The binder covers a patch of thiamine-phosphate synthase from Bacteroidales where hydrophobic side chains on several β-strands are bordered by loops and helices rich in charged residues. It is a 68-residue minibinder with three helices, of which the first two make most of the contact.

Target sequence: MEDKTVELQFITHFTDTYSYYDSARMALEGGCRWIQLRMKDTPVDEVEREAIRLQGLCKDYGATFVIDDHVELVKKIHADGVHLGKKDMPVAEARGILGKEFIIGGTANTFDDVKMHYKAGADYIGCGPFRFTTTKKDLSPVLGLEGYRSIILQMKEANIHLPIVAIGGITLEDIPSIMETGITGIALSGTILRAKDPVAETKRIMNL

Starting binder sequence: SEEEEQEEEEARDLGQQLDRALEWLAAGAAAGKNGGGSRFAARFLPFFRETSDPEELEAAEEWRRRQR

In silico complex, binder last:
Amino acid sequence: MEDKTVELQFITHFTDTYSYYDSARMALEGGCRWIQLRMKDTPVDEVEREAIRLQGLCKDYGATFVIDDHVELVKKIHADGVHLGKKDMPVAEARGILGKEFIIGGTANTFDDVKMHYKAGADYIGCGPFRFTTTKKDLSPVLGLEGYRSIILQMKEANIHLPIVAIGGITLEDIPSIMETGITGIALSGTILRAKDPVAETKRIMNL
Amino acid sequence: SEEEEQEEEEARDLGQQLDRALEWLAAGAAAGKNGGGSRFAARFLPFFRETSDPEELEAAEEWRRRQR
């Protein structure tokens, strides 16, 4: 039975080799159907132009398309949803603006974060970091497998039924162990883009 | 009681999750849109049903009926 497939969210990145569009296209070609457009430190007009291009591409593949941070842009172009980090608009405020038509994801580092986002109306959680911390400003403890086991147990005890994806320093080899913790899926960016063949790497992930 | 209030909050929370997922499916079907919201709903609606016990699901469905 092949009813349990790794849910993969690909988060766009810009490299010397790949544009944001190219990164998403390769993930989609590899079978990924959940794309987050993330363009840090970029004027919203530029984000909008890229988002319109990626939205069209995601529709061609029947993929879910969410945008990092920009709640009003999501509403303006009717993307599928928004992902909100800890410095972005609170989930409850975004839910008030977007209503029930849009997907809202939230970033969590702890179970308390997961609970807060759930109560605020989030539809999924990006939970990390698995292996390494974020920037110096937002140094968060590494979760590891034990951290994920603890969060999953607490969610079960609290009857919280949110999809939750692991993020942060995850390699192909890490994925089976992470999935055994009860995590719903994986969010990746650099791991795919650093591969010799990002399309093939994505295919390998989708077939785990 | 506190237990009744907690059970009502849990039913509301799950009911709202189900409502949003069903909204995404309905919007995709009605508008002829092959939107990613419909895909998201199709992937996670079974998840909500599979991870929730039957009593939780019944309470959420009852909450949803009261909202209509």

In the starting design, binder helix 1 runs from target Y118 and K119 to the target loop containing K100 and E101. Helix 2 lies across target W34, I103, Y124 and P163, and all three helices reach target H161. Every structure and every effect on binding described here is computed by a predictive model rather than measured. Each variant is built on the current lead, the best design up to that point, and is compared with it.

## Variant 1: R20K and E23D

R20K and E23D together have a strongly negative predicted effect, and the starting design remains the lead. In helix 1, binder R20 forms a salt bridge with target D123 and lies against target R95 and K100, while binder E23 also touches K100. The variant cannot be placed reliably on the target. Both substitutions preserve charge, which suggests that reach or shape matters, but the pair does not show at which position.

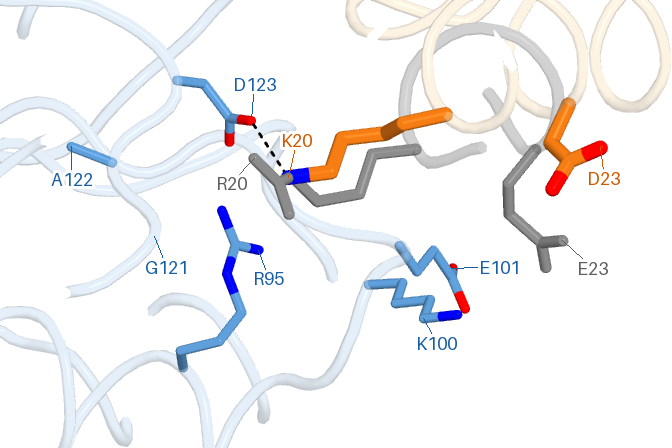
R20K and E23D beside target R95, K100, E101 and D123, with old side chains in gray, new ones in orange and target residues in blue. These views use one predicted model apiece and draw its polar contacts as dashes; some don't hold up in repeat predictions, and the text doesn't count them.

## Variant 2: T51L

With T51L the design is far less likely to bind, by the model, and the substitution is dropped. Binder T51, at the end of helix 2, hydrogen-bonds to target H161 through both backbone and side chain. Leucine is larger and has no hydroxyl, so lost bonding or crowding may explain why no dependable binding arrangement emerges.

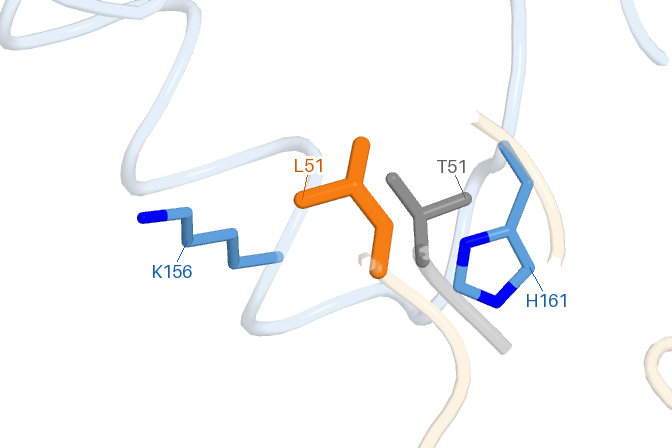
T51L with target K156 and H161.

## Variant 3: L14H and K33S

The predicted effect of L14H with K33S is negative, and neither is kept. Binder L14 in helix 1 rests against target H161, whereas the more polar histidine only grazes target Y118 and H161. Nearby, binder Q17 gives up its hydrogen bonds to those residues and bonds to the backbone of target A122. Binder loop position 33 has no persistent contact in either form, so L14H is the likelier cause, though it is not tested alone.

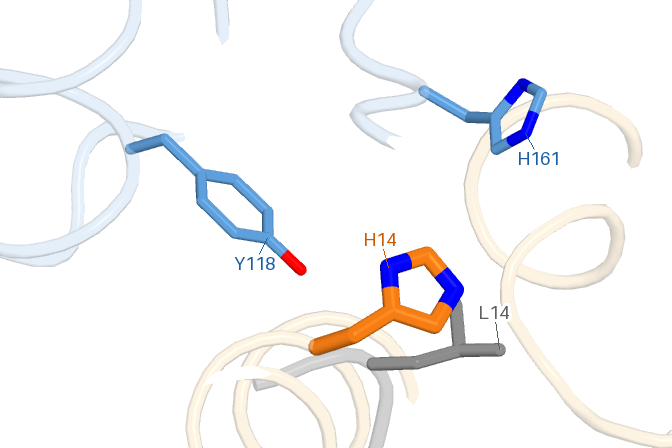
L14H with target Y118 and H161.

## Variant 4: D13L

D13L has a large positive predicted effect and gives a new lead. Binder D13 in helix 1 touches target Y118 and forms a salt bridge with target K119. Leucine sacrifices the charge pair and sits against both residues, while binder F47 loses contact with target H161. A tyrosine ring and the hydrocarbon stem of a lysine offer a largely nonpolar surface, which leucine can probably cover without the cost of stripping water from a carboxylate.

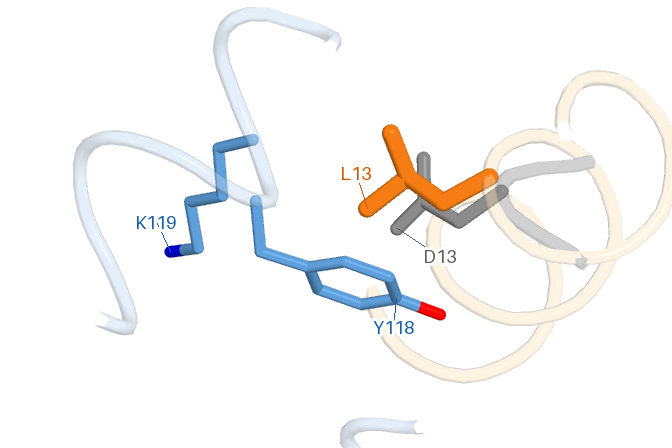
D13L with target Y118 and K119.

## Variant 5: E10L and R20A

Combining E10L with R20A makes binding much less likely, by the model, so the lead is unchanged. In the current lead, binder E10 hydrogen-bonds to target N159 and binder R20 pairs with target D123. Neither replacement in helix 1 can make these polar interactions, and the variant has no trustworthy position on the target. Either loss could be responsible.

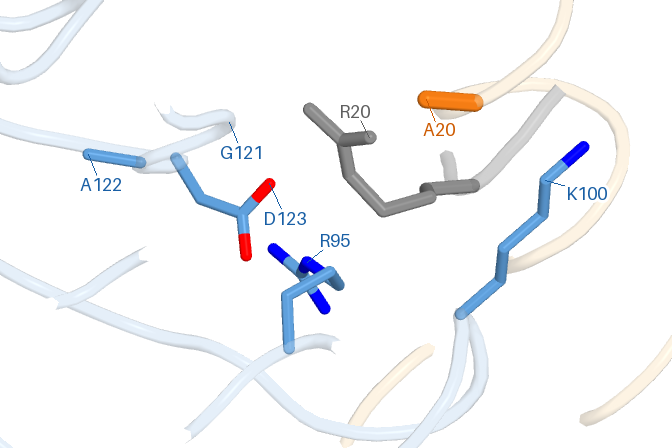
R20A with target R95, K100 and D123.

## Variant 6: G37A

For G37A the predicted effect is positive, and it joins D13L in the current lead. Binder residue 37, at the start of helix 2, keeps its backbone hydrogen bond to target D80, and the added methyl group meets target I103. Alanine also favors a helix more than glycine does. These small gains plausibly outweigh the loss of contact between binder Q17 and target Y118.

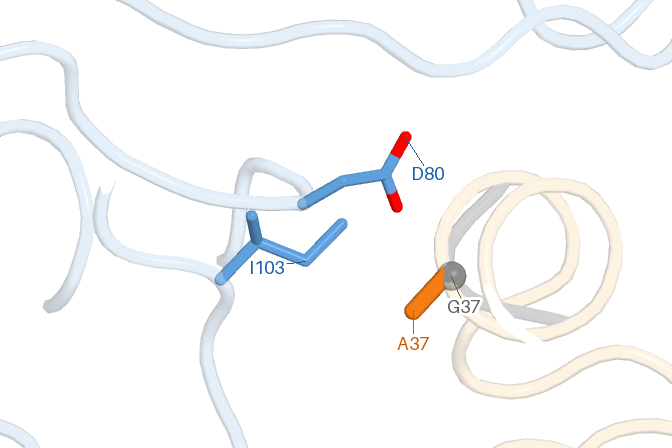
G37A with target D80 and I103.

## Variant 7: R20L

R20L is strongly negative in its predicted effect and is discarded. Leucine still touches target K100, but the salt bridge to target D123 and the contact with target R95 disappear. Binder W24 also loses its hydrogen bond to the backbone of target E101. This single substitution suggests that arginine's pairing with D123 is worth more than any repulsion from the nearby positive charge of R95.

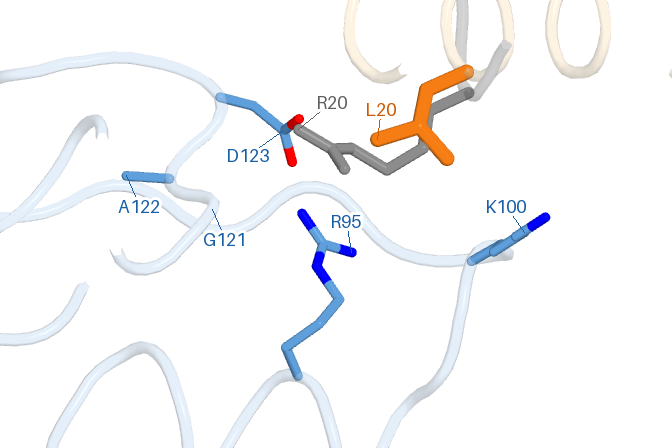
R20L with target R95, K100 and D123.

## Variant 8: N34P and F44K

The variant carrying N34P and F44K is far less likely to bind, by the model, and is set aside. Binder F44 in helix 2 lies among target E7, W34, P163 and T184, while binder N34 is a loop residue with no lasting contact. The variant's placement is too uncertain to assign new contacts. Burying a lysine in this largely nonpolar site is probably costly, although proline could also distort the loop.

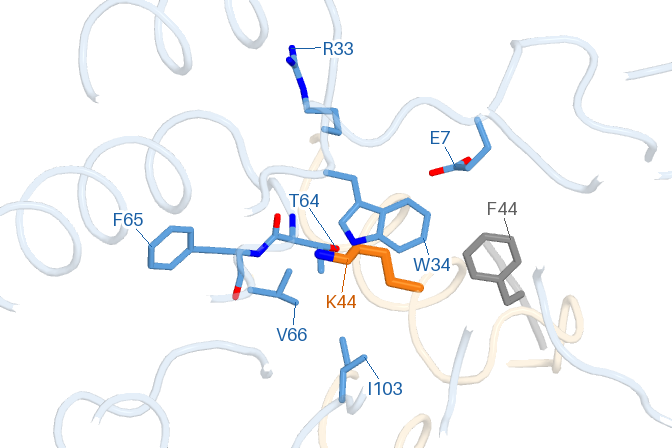
F44K, with the variant laid onto the earlier design's pose, near target E7, W34, T64 and I103.

## Variant 9: E23D

On its own, E23D has a neutral predicted effect, and the current lead keeps glutamate. Either acid at this helix 1 position forms a salt bridge with target K100, whose flexible side chain can presumably adjust to the shorter partner. This points to R20K as the damaging substitution in variant 1, although the lead has changed since then.

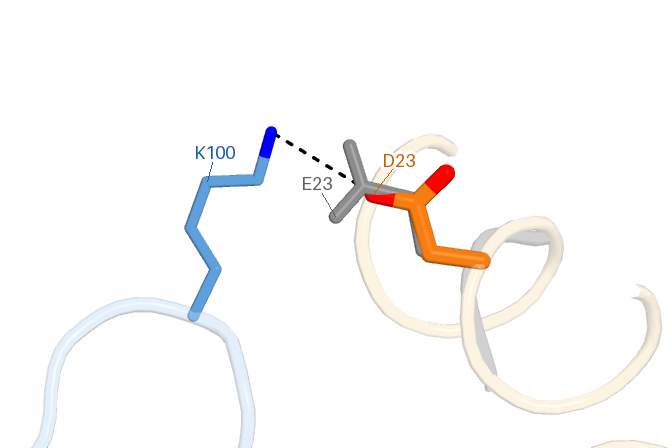
E23D with target K100.

## Variant 10: W24V and R39S

A large negative predicted effect follows from W24V with R39S, and both are rejected. Binder W24 in helix 1 hydrogen-bonds to the backbone of target K100 and E101 and lies against target E101, F102, I103 and D123. Valine retains only a contact with E101. In helix 2, binder R39 pairs with target E7 and touches target R33, whereas serine merely brushes target G62 and T64. Both smaller side chains give up interface, and their shares of the loss cannot be separated.

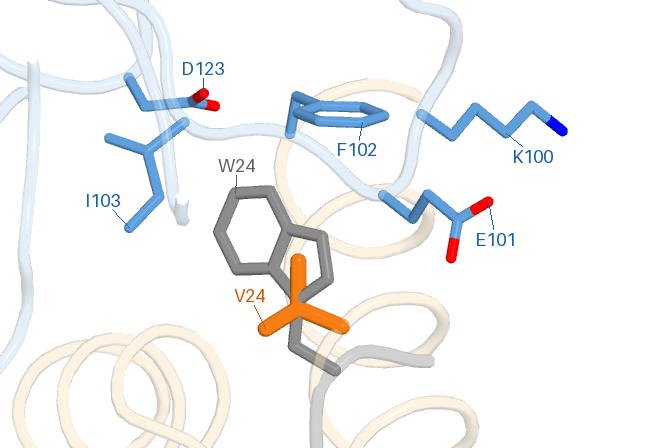
W24V with target K100, E101, F102, I103 and D123.

## Variant 11: F47L

F47L leaves the design about as likely to bind, by the model, and is not adopted. Binder F47 in helix 2 contacts target L162 and P163, while leucine meets target T184 instead. Binder L14 also loses contact with target H161. The position appears to accept another hydrophobic side chain without needing an aromatic ring.

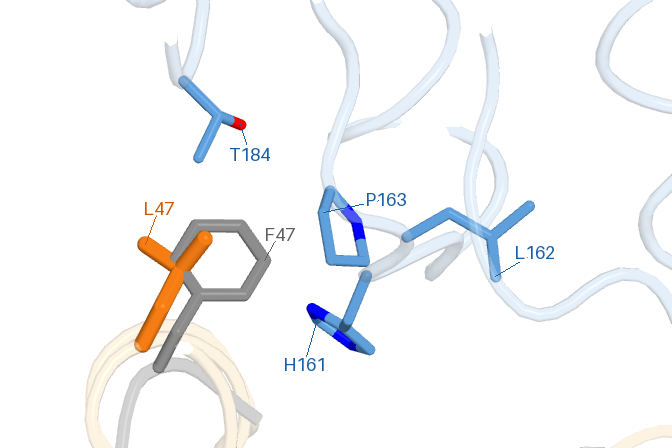
F47L with target H161, L162, P163 and T184.

## Variant 12: A37F

The predicted effect of A37F is strongly negative, so alanine stays. Phenylalanine reaches target W34 and T64 as well as I103, but the binder shifts, and the backbone hydrogen bond of its residue 37 moves from target D80 to T64. Binder G36 loses its own bond to T64, and binder W24 and R39 no longer lie against target E101 and R33, respectively. The site seems to fit a methyl group, with a ring accommodated only by displacing the neighbors.

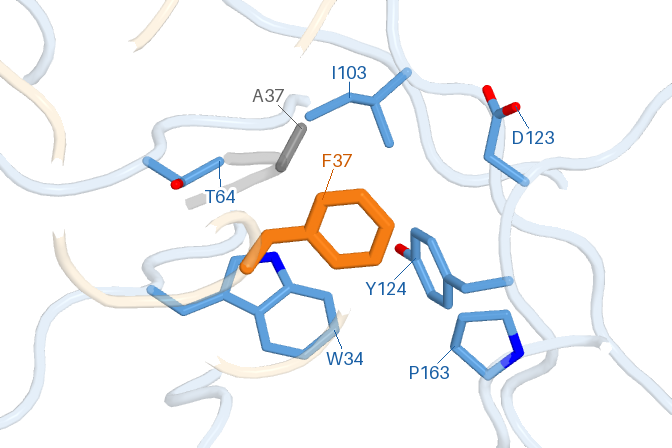
A37F, with the old binder laid onto the new pose, near target W34, T64, I103 and Y124.

## Variant 13: A41G

A41G makes little predicted difference and is not carried forward. Neither residue at this helix 2 position holds a contact with the target. Elsewhere, target D123 gains a close contact with binder R20 and loses one with binder F40. Any cost of glycine to the helix is not apparent in the outcome.

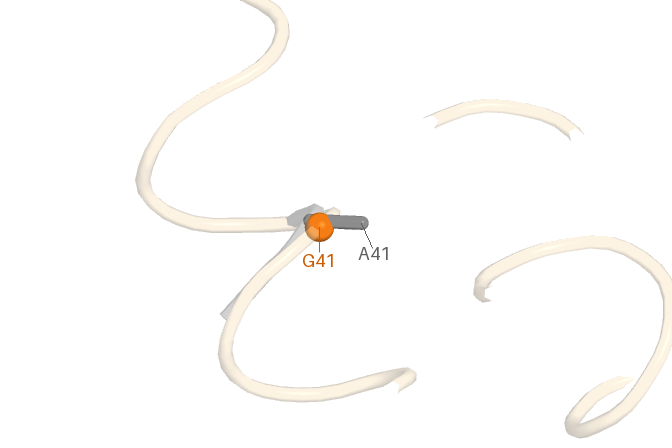
A41G, with no target residue close enough to be drawn.

## Variant 14: F44Y and F47L

Together, F44Y and F47L are neutral in their predicted effect, and the current lead stands. Binder Y44 hydrogen-bonds to target E7 and stays against target P163, but lacks the phenylalanine's contacts with target W34 and T184. Binder L47 again trades target L162 and P163 for T184, and binder T51 loses its backbone bond to target H161. Gains, including new hydrogen bonds from binder R39, may roughly offset the losses.

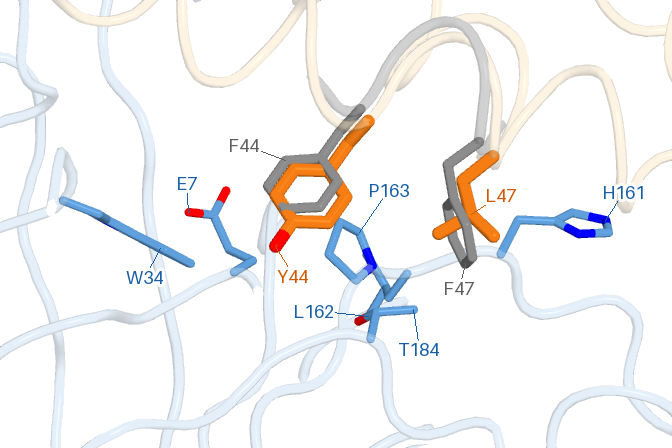
F44Y and F47L with target E7, W34, L162, P163 and T184.

## Variant 15: F44Y and F48L

Pairing F44Y with F48L makes the design more likely to bind, by the model, and both enter the current lead. Binder Y44 keeps target P163 but leaves target E7, W34 and T184 to touch and hydrogen-bond with target D123. Further along helix 2, binder F48 contacts P163, whereas leucine only skims target H161. Binder Q17 regains its bond to target Y118, and binder R39 exchanges its salt bridge with target E7 for a bond to the backbone of target G62.

The smaller residue at 48 may let the tyrosine settle toward D123, a bond it does not form in variant 14. Neither substitution is tested alone, so the gain belongs to the pair.

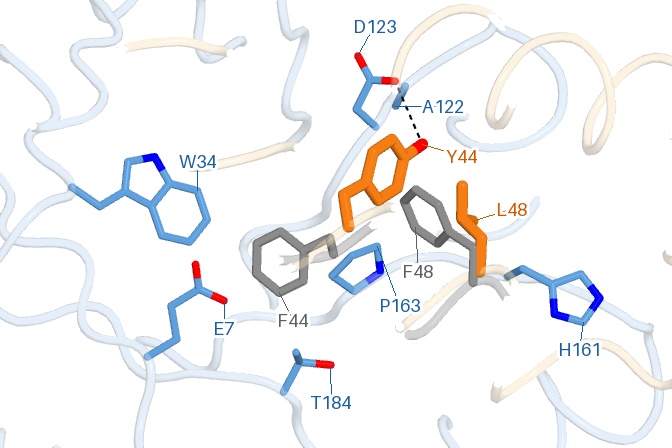
F44Y and F48L with target E7, W34, D123, H161 and P163.

## Variant 16: E23D and F47Y

With E23D and F47Y, the modelled likelihood of binding is essentially unchanged, and neither is retained. Binder D23 preserves the salt bridge to target K100. Binder Y47 keeps the ring's contacts with target H161, L162 and P163, adds target T184 and hydrogen-bonds to the L162 backbone. Losses elsewhere, including the bond from binder Q17 to target Y118 and the contact of binder A37 with target I103, may cancel these additions.

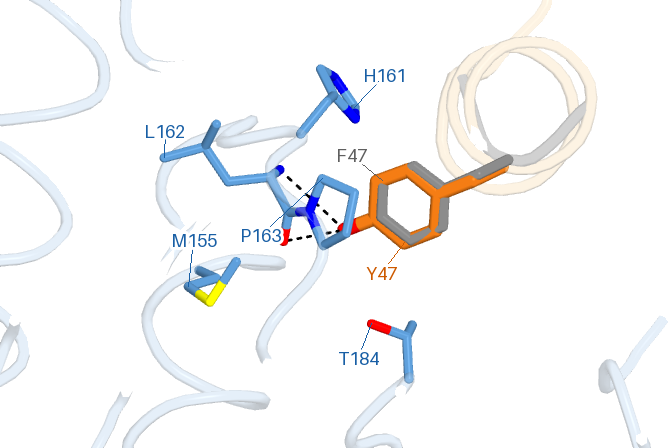
F47Y with target H161, L162, P163 and T184.

## Variant 17: L48N

L48N has a negative predicted effect, so leucine remains. Both side chains make only marginal contact with target H161, so direct contacts do not explain the result. Binder L14 loses its contact with H161, and binder K33 comes close to the like charge of target K59. Asparagine, being polar and less suited to a helix, may disturb the binder's own packing.

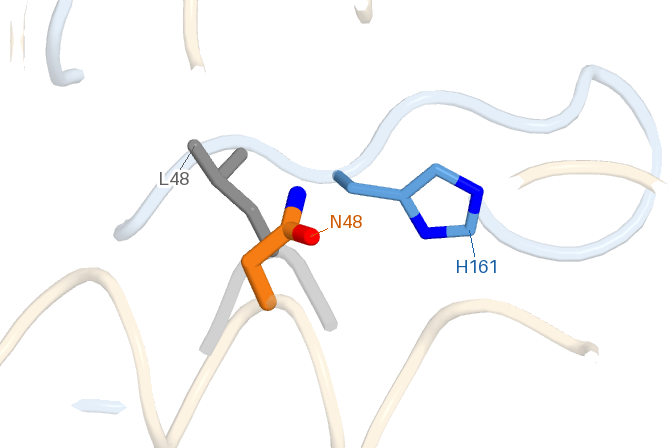
L48N with target H161.

## The final design

The best design overall is variant 15, which carries D13L, G37A, F44Y and F48L. By the model it is far more likely to bind than the starting design, and its interface is predicted with confidence.

Final binder sequence: SEEEEQEEEEARLLGQQLDRALEWLAAGAAAGKNGGASRFAARYLPFLRETSDPEELEAAEEWRRRQR

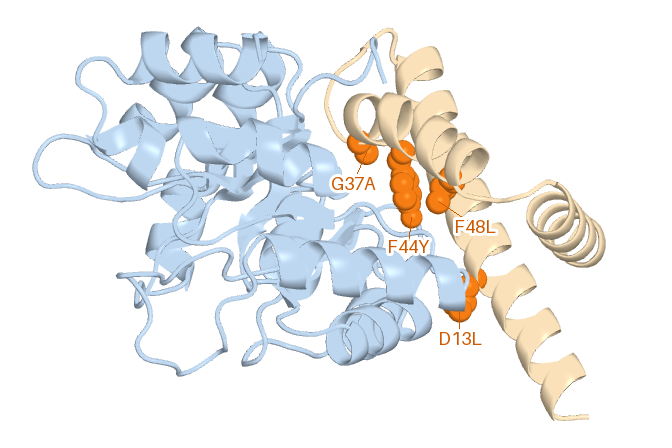
The whole final complex, with the target in pale blue, the binder in pale orange and the side chains that differ from the start as orange spheres.

## What the target wants from a binder

Along binder helix 1, the predictions favor leucine at 13 against target Y118 and K119, and arginine at 20 reaching target D123. Either acidic residue at 23 can pair with target K100. They also support leucine at 14 beside target H161 and tryptophan at 24 across target K100 to I103, although that evidence comes from paired substitutions.

Along helix 2, they favor alanine at 37 beside target I103 and threonine at 51 bonded to target H161. Position 44 suits an aromatic ring against target P163, best as a tyrosine that reaches target D123 in combination with leucine at 48. Position 47 tolerates phenylalanine, leucine or tyrosine. Binder F40 covers target W34, I103 and Y124 but is never varied.

The predictions argue against replacing binder R20, putting a bulky ring at 37, exchanging T51 for leucine or placing asparagine at 48. With less certainty, they also disfavor histidine at 14, a charge at 44 and small side chains at 24 and 39 together.